Biochemist: Which surface does this 72-residue minibinder cover on its target, a bacterial Fe2OG dioxygenase domain-containing protein?

The target sequence is: MREITKGLRPPTRHGNNERKRAAEVGNAVRYPSDHKTFLEQCRAAGQARPTPLLLKYGEGDYNCLHQDLYGTIAFPLQLTVLLSLPQEDFKGGEFVLTEQRPRMQSRVEVVSLSQGEGVVFAVNQRPVRGKRGVYRVGMRHGVSCFRSGRRFTLGIIFHDAA

The starting binder is: MRDRRRTEVAEFAKGRKGARFKFIDSEDDPSENIAKELTEIASQAVTGEDDEDVIERLWRILKRLFEALEEI

Predicted starting complex, target first:
């Protein structure tokens, strides 16, 4: 039986500039058929700390804009599912993404989820088709400061941390 | 907390057929079937009918999504 780890503290942000290689991780290299094997690859590369699965936030908590990049290995997509009821169980704590196109300032998106809804998003960059071909948009995510209540989310990062 | 989480997901799944995951690539939703599969897995995990690890099932689905997006 697998234990679901509670998010006893906000996820820690790690140095983002170390992971410029992460854009190259998603090229022609295939990820193994089972996740357990992928985690063994993470462990061999020094990434053996589990990433949180269930996250709990309360009044005054927040998470700075960041990327969940922890080493040489990353799966390029992650997801989160809102388990609490917005406006009733908590206020504040908005899930926020930023997108930064080449040579431009960042755009902000507040992702409004209902209870039971989820969002899949890019860990590092997402490709966008433009007039001159595909370019990459940088992605960061965070959680705004909670004004009241408690929020639970299911957060899945498919690679382990260092 | 595990019991509350399962109950909340089950109540959501009962009331929603084909519930949707939002995808940040706003140009296209690459597959409505992927959103349905994600919803099914969450429902099965809560009801205890599934004998397979939820994470392994999500891994397989997200690999398919990534492979479809990689064609860009």
């Amino acid at each position: 039986m697998r234990e679901i780890t509670k998010g006893l503290r906000p996820p820690t942000r790690h140095g983002n500039n170390e992971r410029k290689r992460a854009a190259e991780v998603g090229n022609a290299v295939r990820y193994p058929s089972d996740h357990k094997t992928f985690l063994e690859q993470c462990r061999a590369a020094g990434q053996a700390r589990p990433t949180p699965l269930l996250l709990k936030y309360g009044e005054g908590d927040y998470n700075c804009l960041h990327q969940d990049l922890y080493g040489t290995i990353a799966f390029p997509l992650q997801l989160t599912v809102l388990l609490s009821l917005p406006q009733e169980d908590f206020k504040g704590g908005e899930f926020v993404l930023t997108e930064q196109r080449p040579r431009m300032q960042s755009r902000v998106e507040v992702v409004s989820l209902s209870q039971g809804e989820g969002v899949v998003f890019a860990v590092n960059q997402r490709p966008v088709r433009g007039k001159r071909g595909v370019y990459r948009v940088g992605m960061r995510h965070g959680v705004s400061c909670f004004r009241s209540g408690r929020r639970f989310t299911l957060g899945i990062i498919f690679h382990d941390a260092a | 907390m595990r019991d509350r989480r399962r109950t909340e997901v089950a109540e959501f799944a009962k009331g929603r057929k084909g519930a949707r995951f939002k995808f940040i690539d706003s140009e296209d939703d690459p597959s409505e079937n992927i959103a349905k599969e994600l919803t099914e897995i969450a429902s099965q995990a809560v009801t205890g009918e599934d004998d397979e690890d939820v994470i392994e099932r999500l891994w397989r689905i997200l690999k398919r999504l990534f492979e479809a997006l990689e064609e860009i």

Structural biologist: It covers a largely hydrophobic sheet and the neighbouring loops. Binder strand 1 pairs with target G118 and V120, while binder helix 3 lies against target Y31, H35, F75 and F158. Every structure and binding effect here is computed, and however plausible, none is measured.

Biochemist: Take binder changes R4L, F12Y and W59K. R4 has no steady partner, F12 grazes target Q115, and W59 contacts Y31, P32, D34, H35, F38, F75 and F158. Would you expect these to help?

Structural biologist: No, they should hinder engagement severely, and no reliable pose emerges. I suspect lysine cannot fill tryptophan's aromatic pocket, though the changes aren't separated.

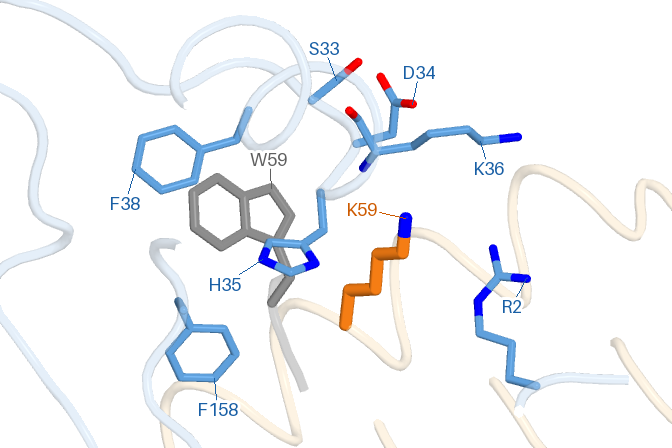
W59K laid onto the earlier pose near target H35, F38 and F158, with the old side chain gray, the new orange and target residues blue. Here and below, any dashes link polar atoms that lie close in one sampled model; the text follows the consensus of the predictions, so the two can differ.

Biochemist: Rate K14R with L58A. K14 has no regular partner, and L58 rests on target F158.

Structural biologist: Beneficial, most likely, so this becomes the current lead. A58 still touches F158, R14 stays free, and binder D51 reaches target L53. A smaller residue may let helix 3 resettle, but neither change can claim the credit.

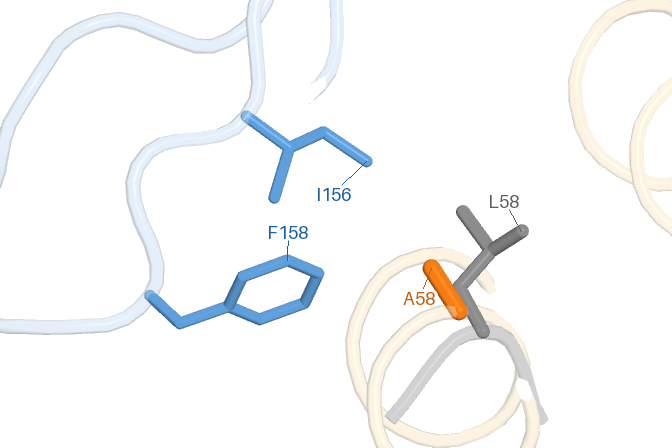
L58A beside target I156 and F158.

Biochemist: K63 touches target Y31 and P32 and hydrogen-bonds to Y31's backbone. Describe how the K63V mutant binds.

Structural biologist: Much like the current lead, by prediction, so K63 stays. Valine lies against Y31 and F75, perhaps offsetting the lost bond.

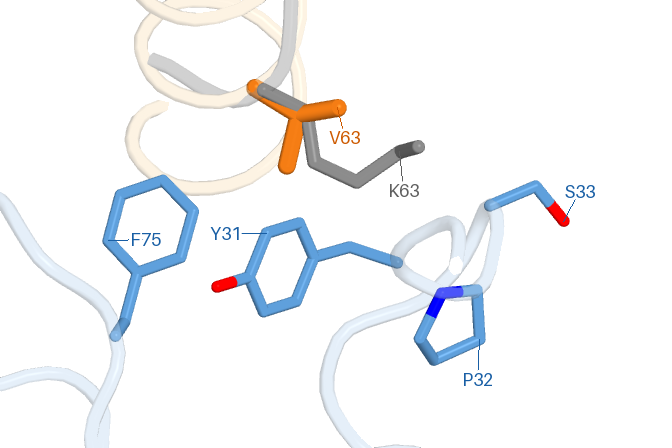
K63V near target Y31, P32 and F75.

Biochemist: E8 forms a salt bridge with target R150, I24 contacts L97, V119 and V120's backbone, and L62 sits among F75, L77, V120 and F158. What is your best estimate for E8R, I24M and L62R together?

Structural biologist: They weaken binding greatly, by this estimate, leaving no dependable pose. Burying a charge at 62 and facing R150 with another arginine could both contribute.

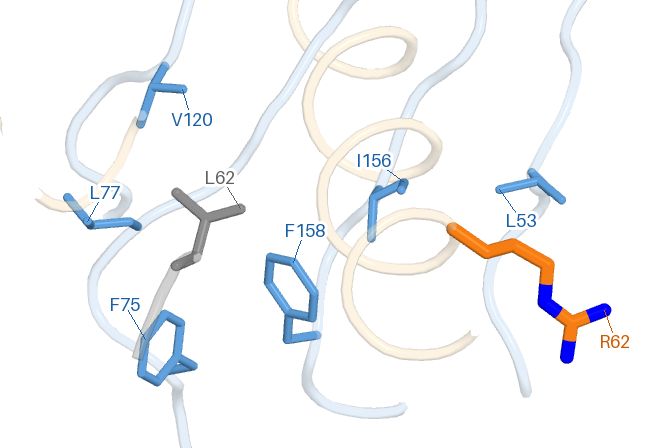
L62R laid onto the earlier pose among target F75, L77, V120 and F158.

Biochemist: R16 contacts target Q115 and G116, F21 covers V81 and G118, and E56 hydrogen-bonds to the backbone of H35 and K36. Will R16Q, F21L and E56S strengthen engagement?

Structural biologist: No, the mutant should engage less strongly. Q16 loses its partners, L21 keeps only G118, and S56 merely brushes H35. Any of these losses could matter.

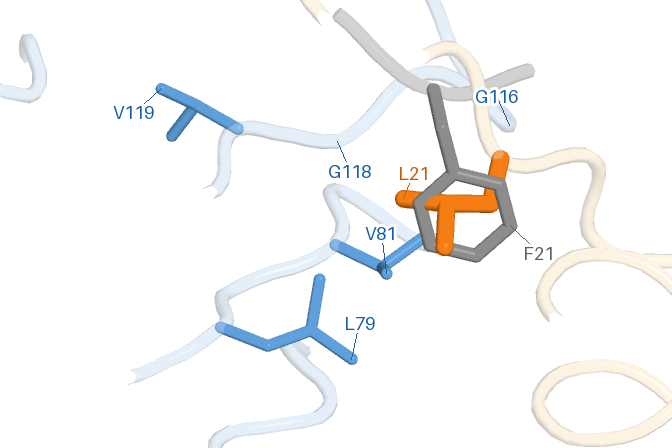
F21L near target V81 and G118, with the old binder laid onto the new pose.

Biochemist: In which direction does L62Q alone push binding, given leucine's hydrophobic neighbours?

Structural biologist: Downward, in the prediction, with the pose uncertain. A polar amide probably suits target F75, L77 and F158 poorly.

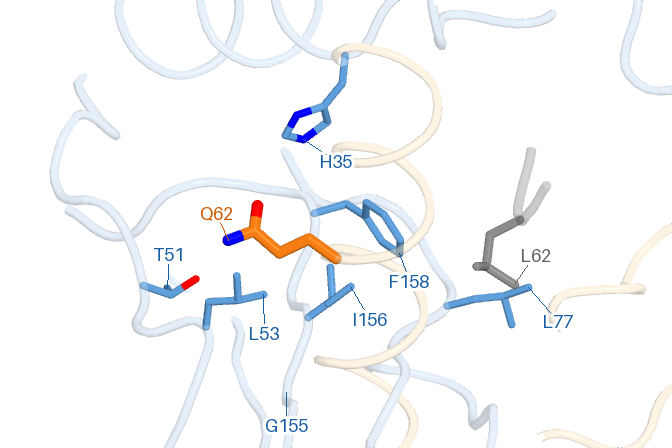
L62Q laid onto the earlier pose near target L53, L77 and F158.

Biochemist: Binder E56 makes those backbone bonds, but sits near the like charge of target D34. Would you expect E56L to help?

Structural biologist: No, it should hinder engagement badly, and no convincing pose remains. H35 and K36 begin a helix, where backbone amides welcome a carboxylate. Losing that apparently outweighs any relief from repulsion.

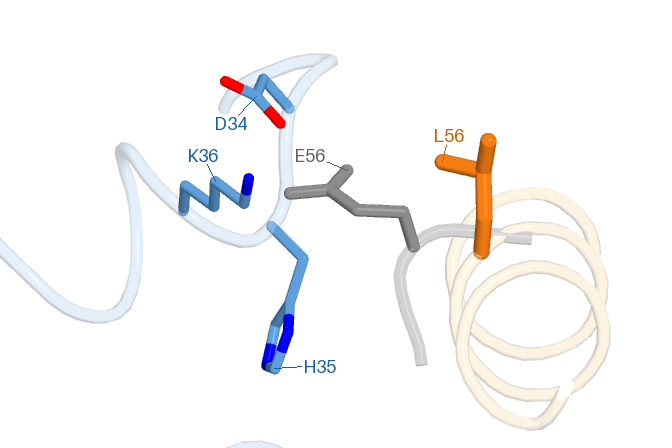
E56L beside target D34, H35 and K36.

Biochemist: Rate R5H, E56N and A58K. R5 lies on target F152, E56 bonds to that helix end, and A58 touches F158.

Structural biologist: Very harmful, most likely, with no trustworthy pose. Losing the carboxylate and putting lysine against F158 are both plausible causes.

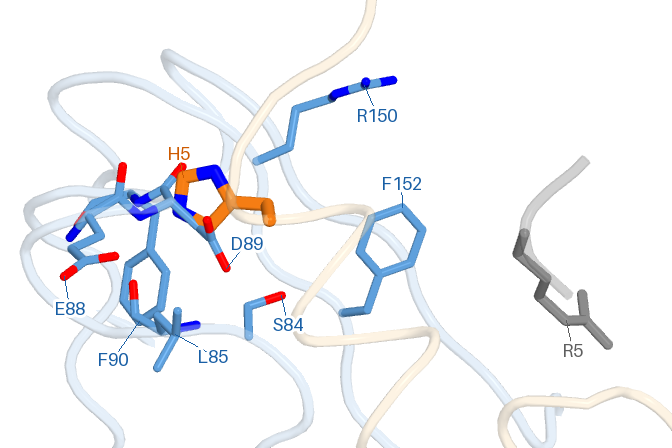
R5H laid onto the earlier pose near target D89, R150 and F152.

Biochemist: K22 touches target L113 and bonds to the S112, G118 and V120 backbones. F66 contacts Y31, F75, P76 and L77. Describe the mutant with K22Y and F66Y.

Structural biologist: It is predicted to bind more tightly and becomes the current lead. Y22 hydrogen-bonds to target R2 and meets T5, L113 and E117, though only its G118 backbone bond persists. Y66 keeps the same partners. The broader ring at 22 may help, but it isn't tested alone.

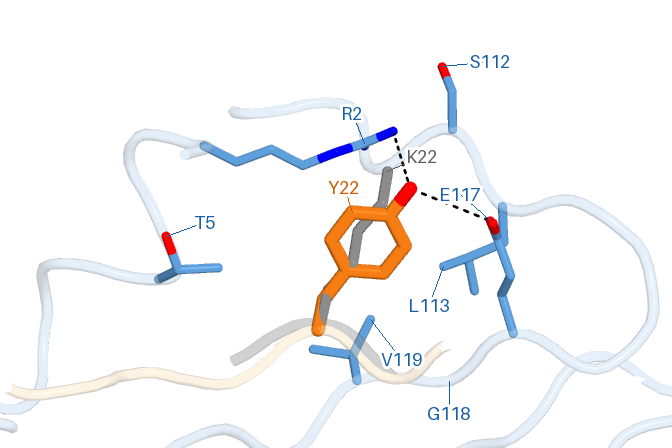
K22Y among target R2, T5, L113 and E117.

Biochemist: L38, in binder helix 2, only grazes target L79 and V120. What is your estimate for L38M?

Structural biologist: It weakens binding, by this estimate. Methionine settles against L79 and the pose shifts, but the contacts don't explain the decline.

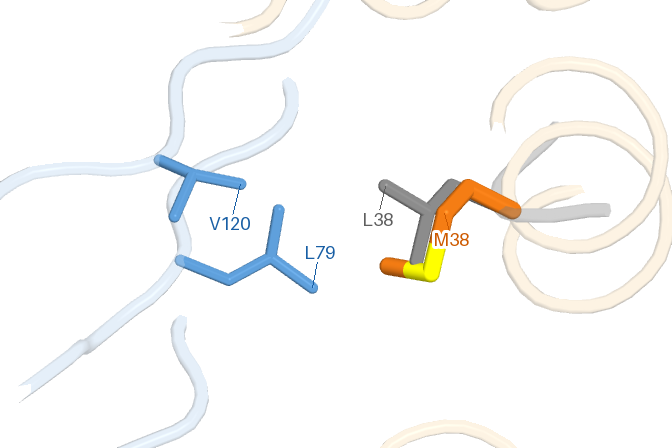
L38M near target L79 and V120.

Biochemist: D3 has no lasting contact, while W59 fills its pocket and bonds to target P32's backbone. Will D3E with W59F strengthen engagement?

Structural biologist: No, weaker engagement is expected. E3 stays free, and F59 retains much of the pocket but loses Y31 and P32. That suggests tryptophan's larger ring and NH donor both count.

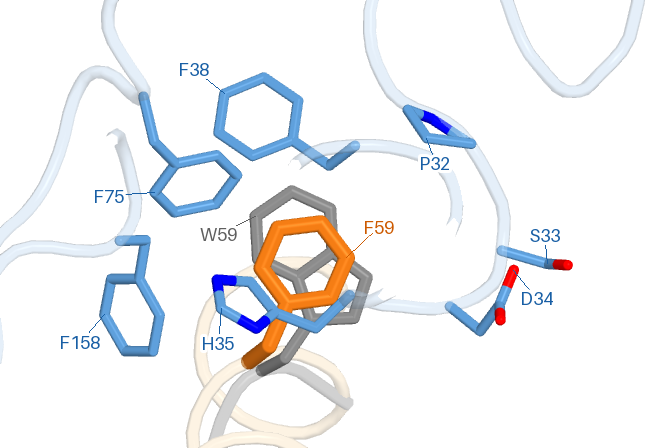
W59F among target P32, H35, F38 and F75.

Biochemist: R4 is unengaged, E8 touches target F152 and now forms a salt bridge with K56, and D25 skims T5. Which way do R4Y, E8V and D25F push binding?

Structural biologist: Upward, as modelled, making this the current lead. Y4 meets target I4, K56 and F152, V8 meets L83 and F152, and F25 covers L77 and V120. Binder E11 also gains a salt bridge with R150. Together they probably bury more hydrophobic surface.

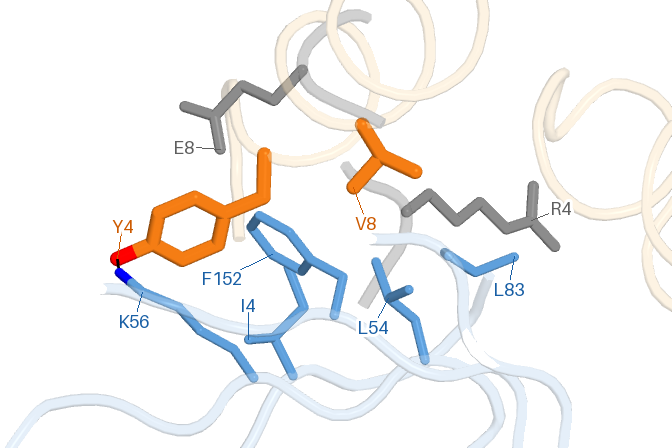
R4Y and E8V near target K56, L83 and F152, with the old binder laid onto the new pose.

Biochemist: I24 lies against target L97 and V119 and pairs with V120's backbone. Would you expect I24P to help?

Structural biologist: No, it should hinder engagement. Proline keeps the side-chain contacts and adds F121, but the V120 bond disappears, presumably because proline has no backbone NH.

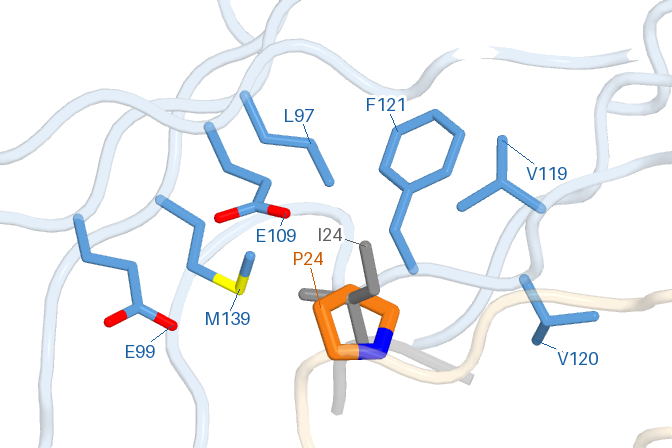
I24P near target L97, V119, V120 and F121.

Biochemist: Rate A13L with A42I. A13 has no steady partner, and A42 touches target V81.

Structural biologist: Harmful, most likely. L13 finds no partner and I42 still touches V81, while binder F21 loses target L79 and binder A45 loses L154. Extra bulk may wedge the surfaces apart.

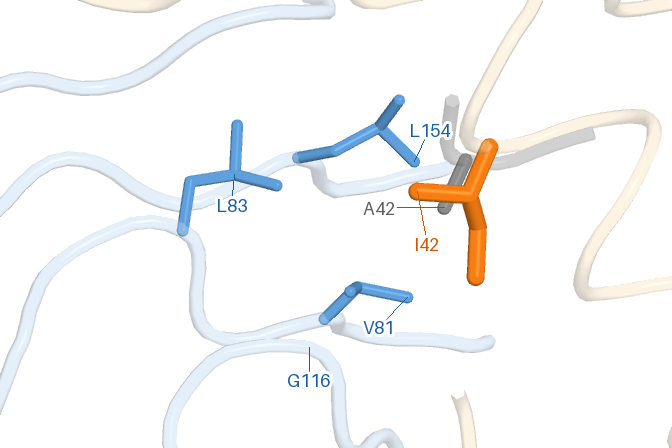
A42I near target V81, L83 and L154.

Biochemist: Terminal I72 makes no consistent target contact. Describe the I72L mutant.

Structural biologist: It should bind like the current lead, which stands. Leucine is equally unengaged, so probably little changes.

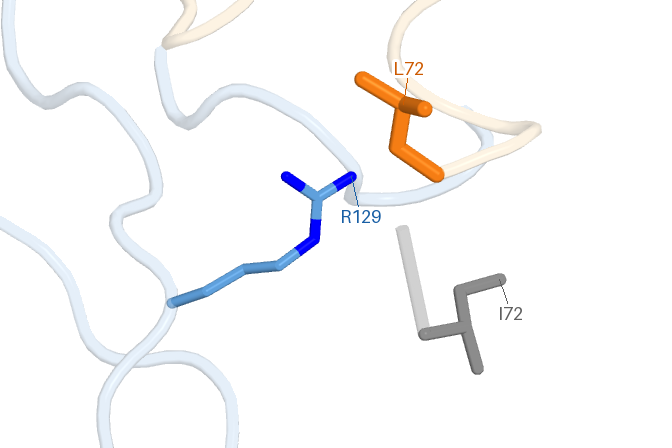
I72L near target R129, with the old binder laid onto the new pose.

Biochemist: L62 now contacts target F75, L77, Q78, V120 and F158. What is your estimate for L62W?

Structural biologist: It weakens binding sharply, by this estimate, without a credible pose. Tryptophan is probably too large. Alongside glutamine and arginine, that suggests a snug nonpolar pocket.

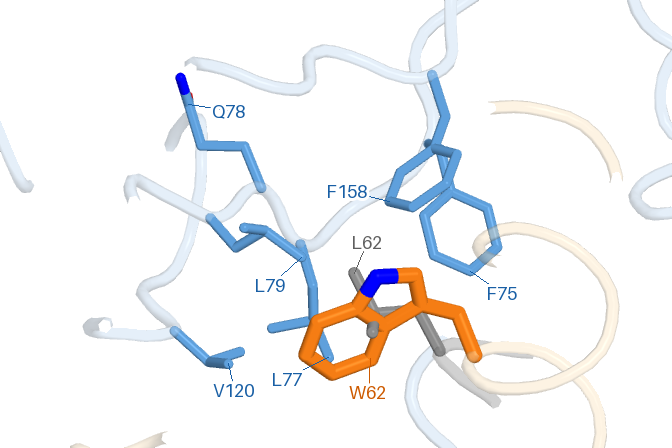
L62W among target F75, L77, V120 and F158.

Biochemist: E56 still bonds to the backbone of target H35 and K36. Will E56D strengthen engagement?

Structural biologist: No, it should be about as strong, so E56 stays. Aspartate keeps the H35 bond, and binder R60 gains one to target S33. Given leucine, serine and asparagine, the carboxylate seems more important than length.

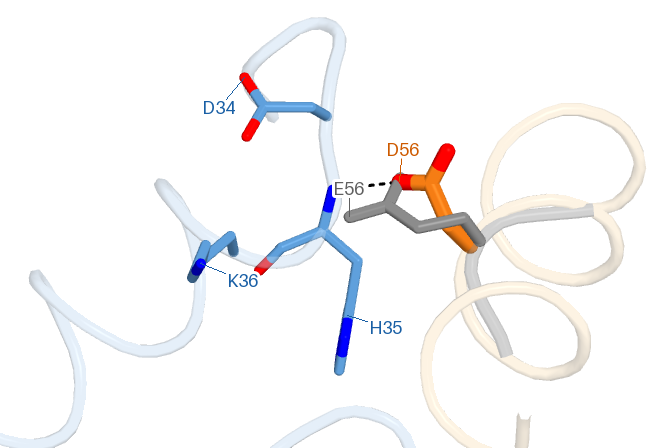
E56D beside target D34, H35 and K36.

Biochemist: F12 now rests on target L83, Q115 and G116. Which way does F12Y alone push binding?

Structural biologist: Upward, by prediction, so it is kept. Tyrosine has the same partners, leaving the gain unexplained. Its earlier poor showing came in a different background, together with R4L and W59K.

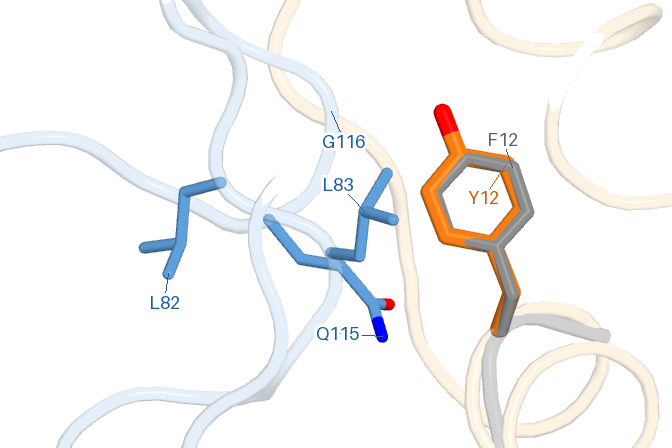
F12Y against target L83, Q115 and G116.

Biochemist: Which design is best overall?

Structural biologist: That mutant, carrying R4Y, E8V, F12Y, K14R, K22Y, D25F, L58A and F66Y. It is predicted to bind far better than the start, with a confidently modelled interface.

Its sequence is: MRDYRRTVVAEYARGRKGARFYFIFSEDDPSENIAKELTEIASQAVTGEDDEDVIERAWRILKRLYEALEEI

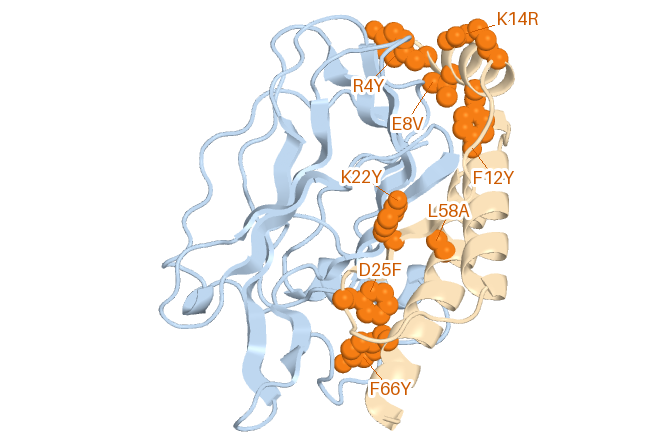
The final complex, with the target pale blue, the binder pale orange and side chains that differ from the start as orange spheres.

Biochemist: What does this target want from a binder?

Structural biologist: On helix 3, the predictions favor tryptophan at 59 in the aromatic pocket, leucine at 62, and a carboxylate at 56 facing the backbone of target H35. Alanine suffices at 58. The binder's strand should keep its backbone pairing with target G118 and V120, with isoleucine at 24 and aromatics at 21, 22 and 25. On helix 1, they favor tyrosines at 4 and 12 and valine at 8, covering target F152 and L83. Several of these preferences rest on combined changes. Avoid polar or oversized residues at 62, losing the carboxylate at 56, proline at 24, methionine at 38, and probably smaller residues at 59 or added bulk at 42.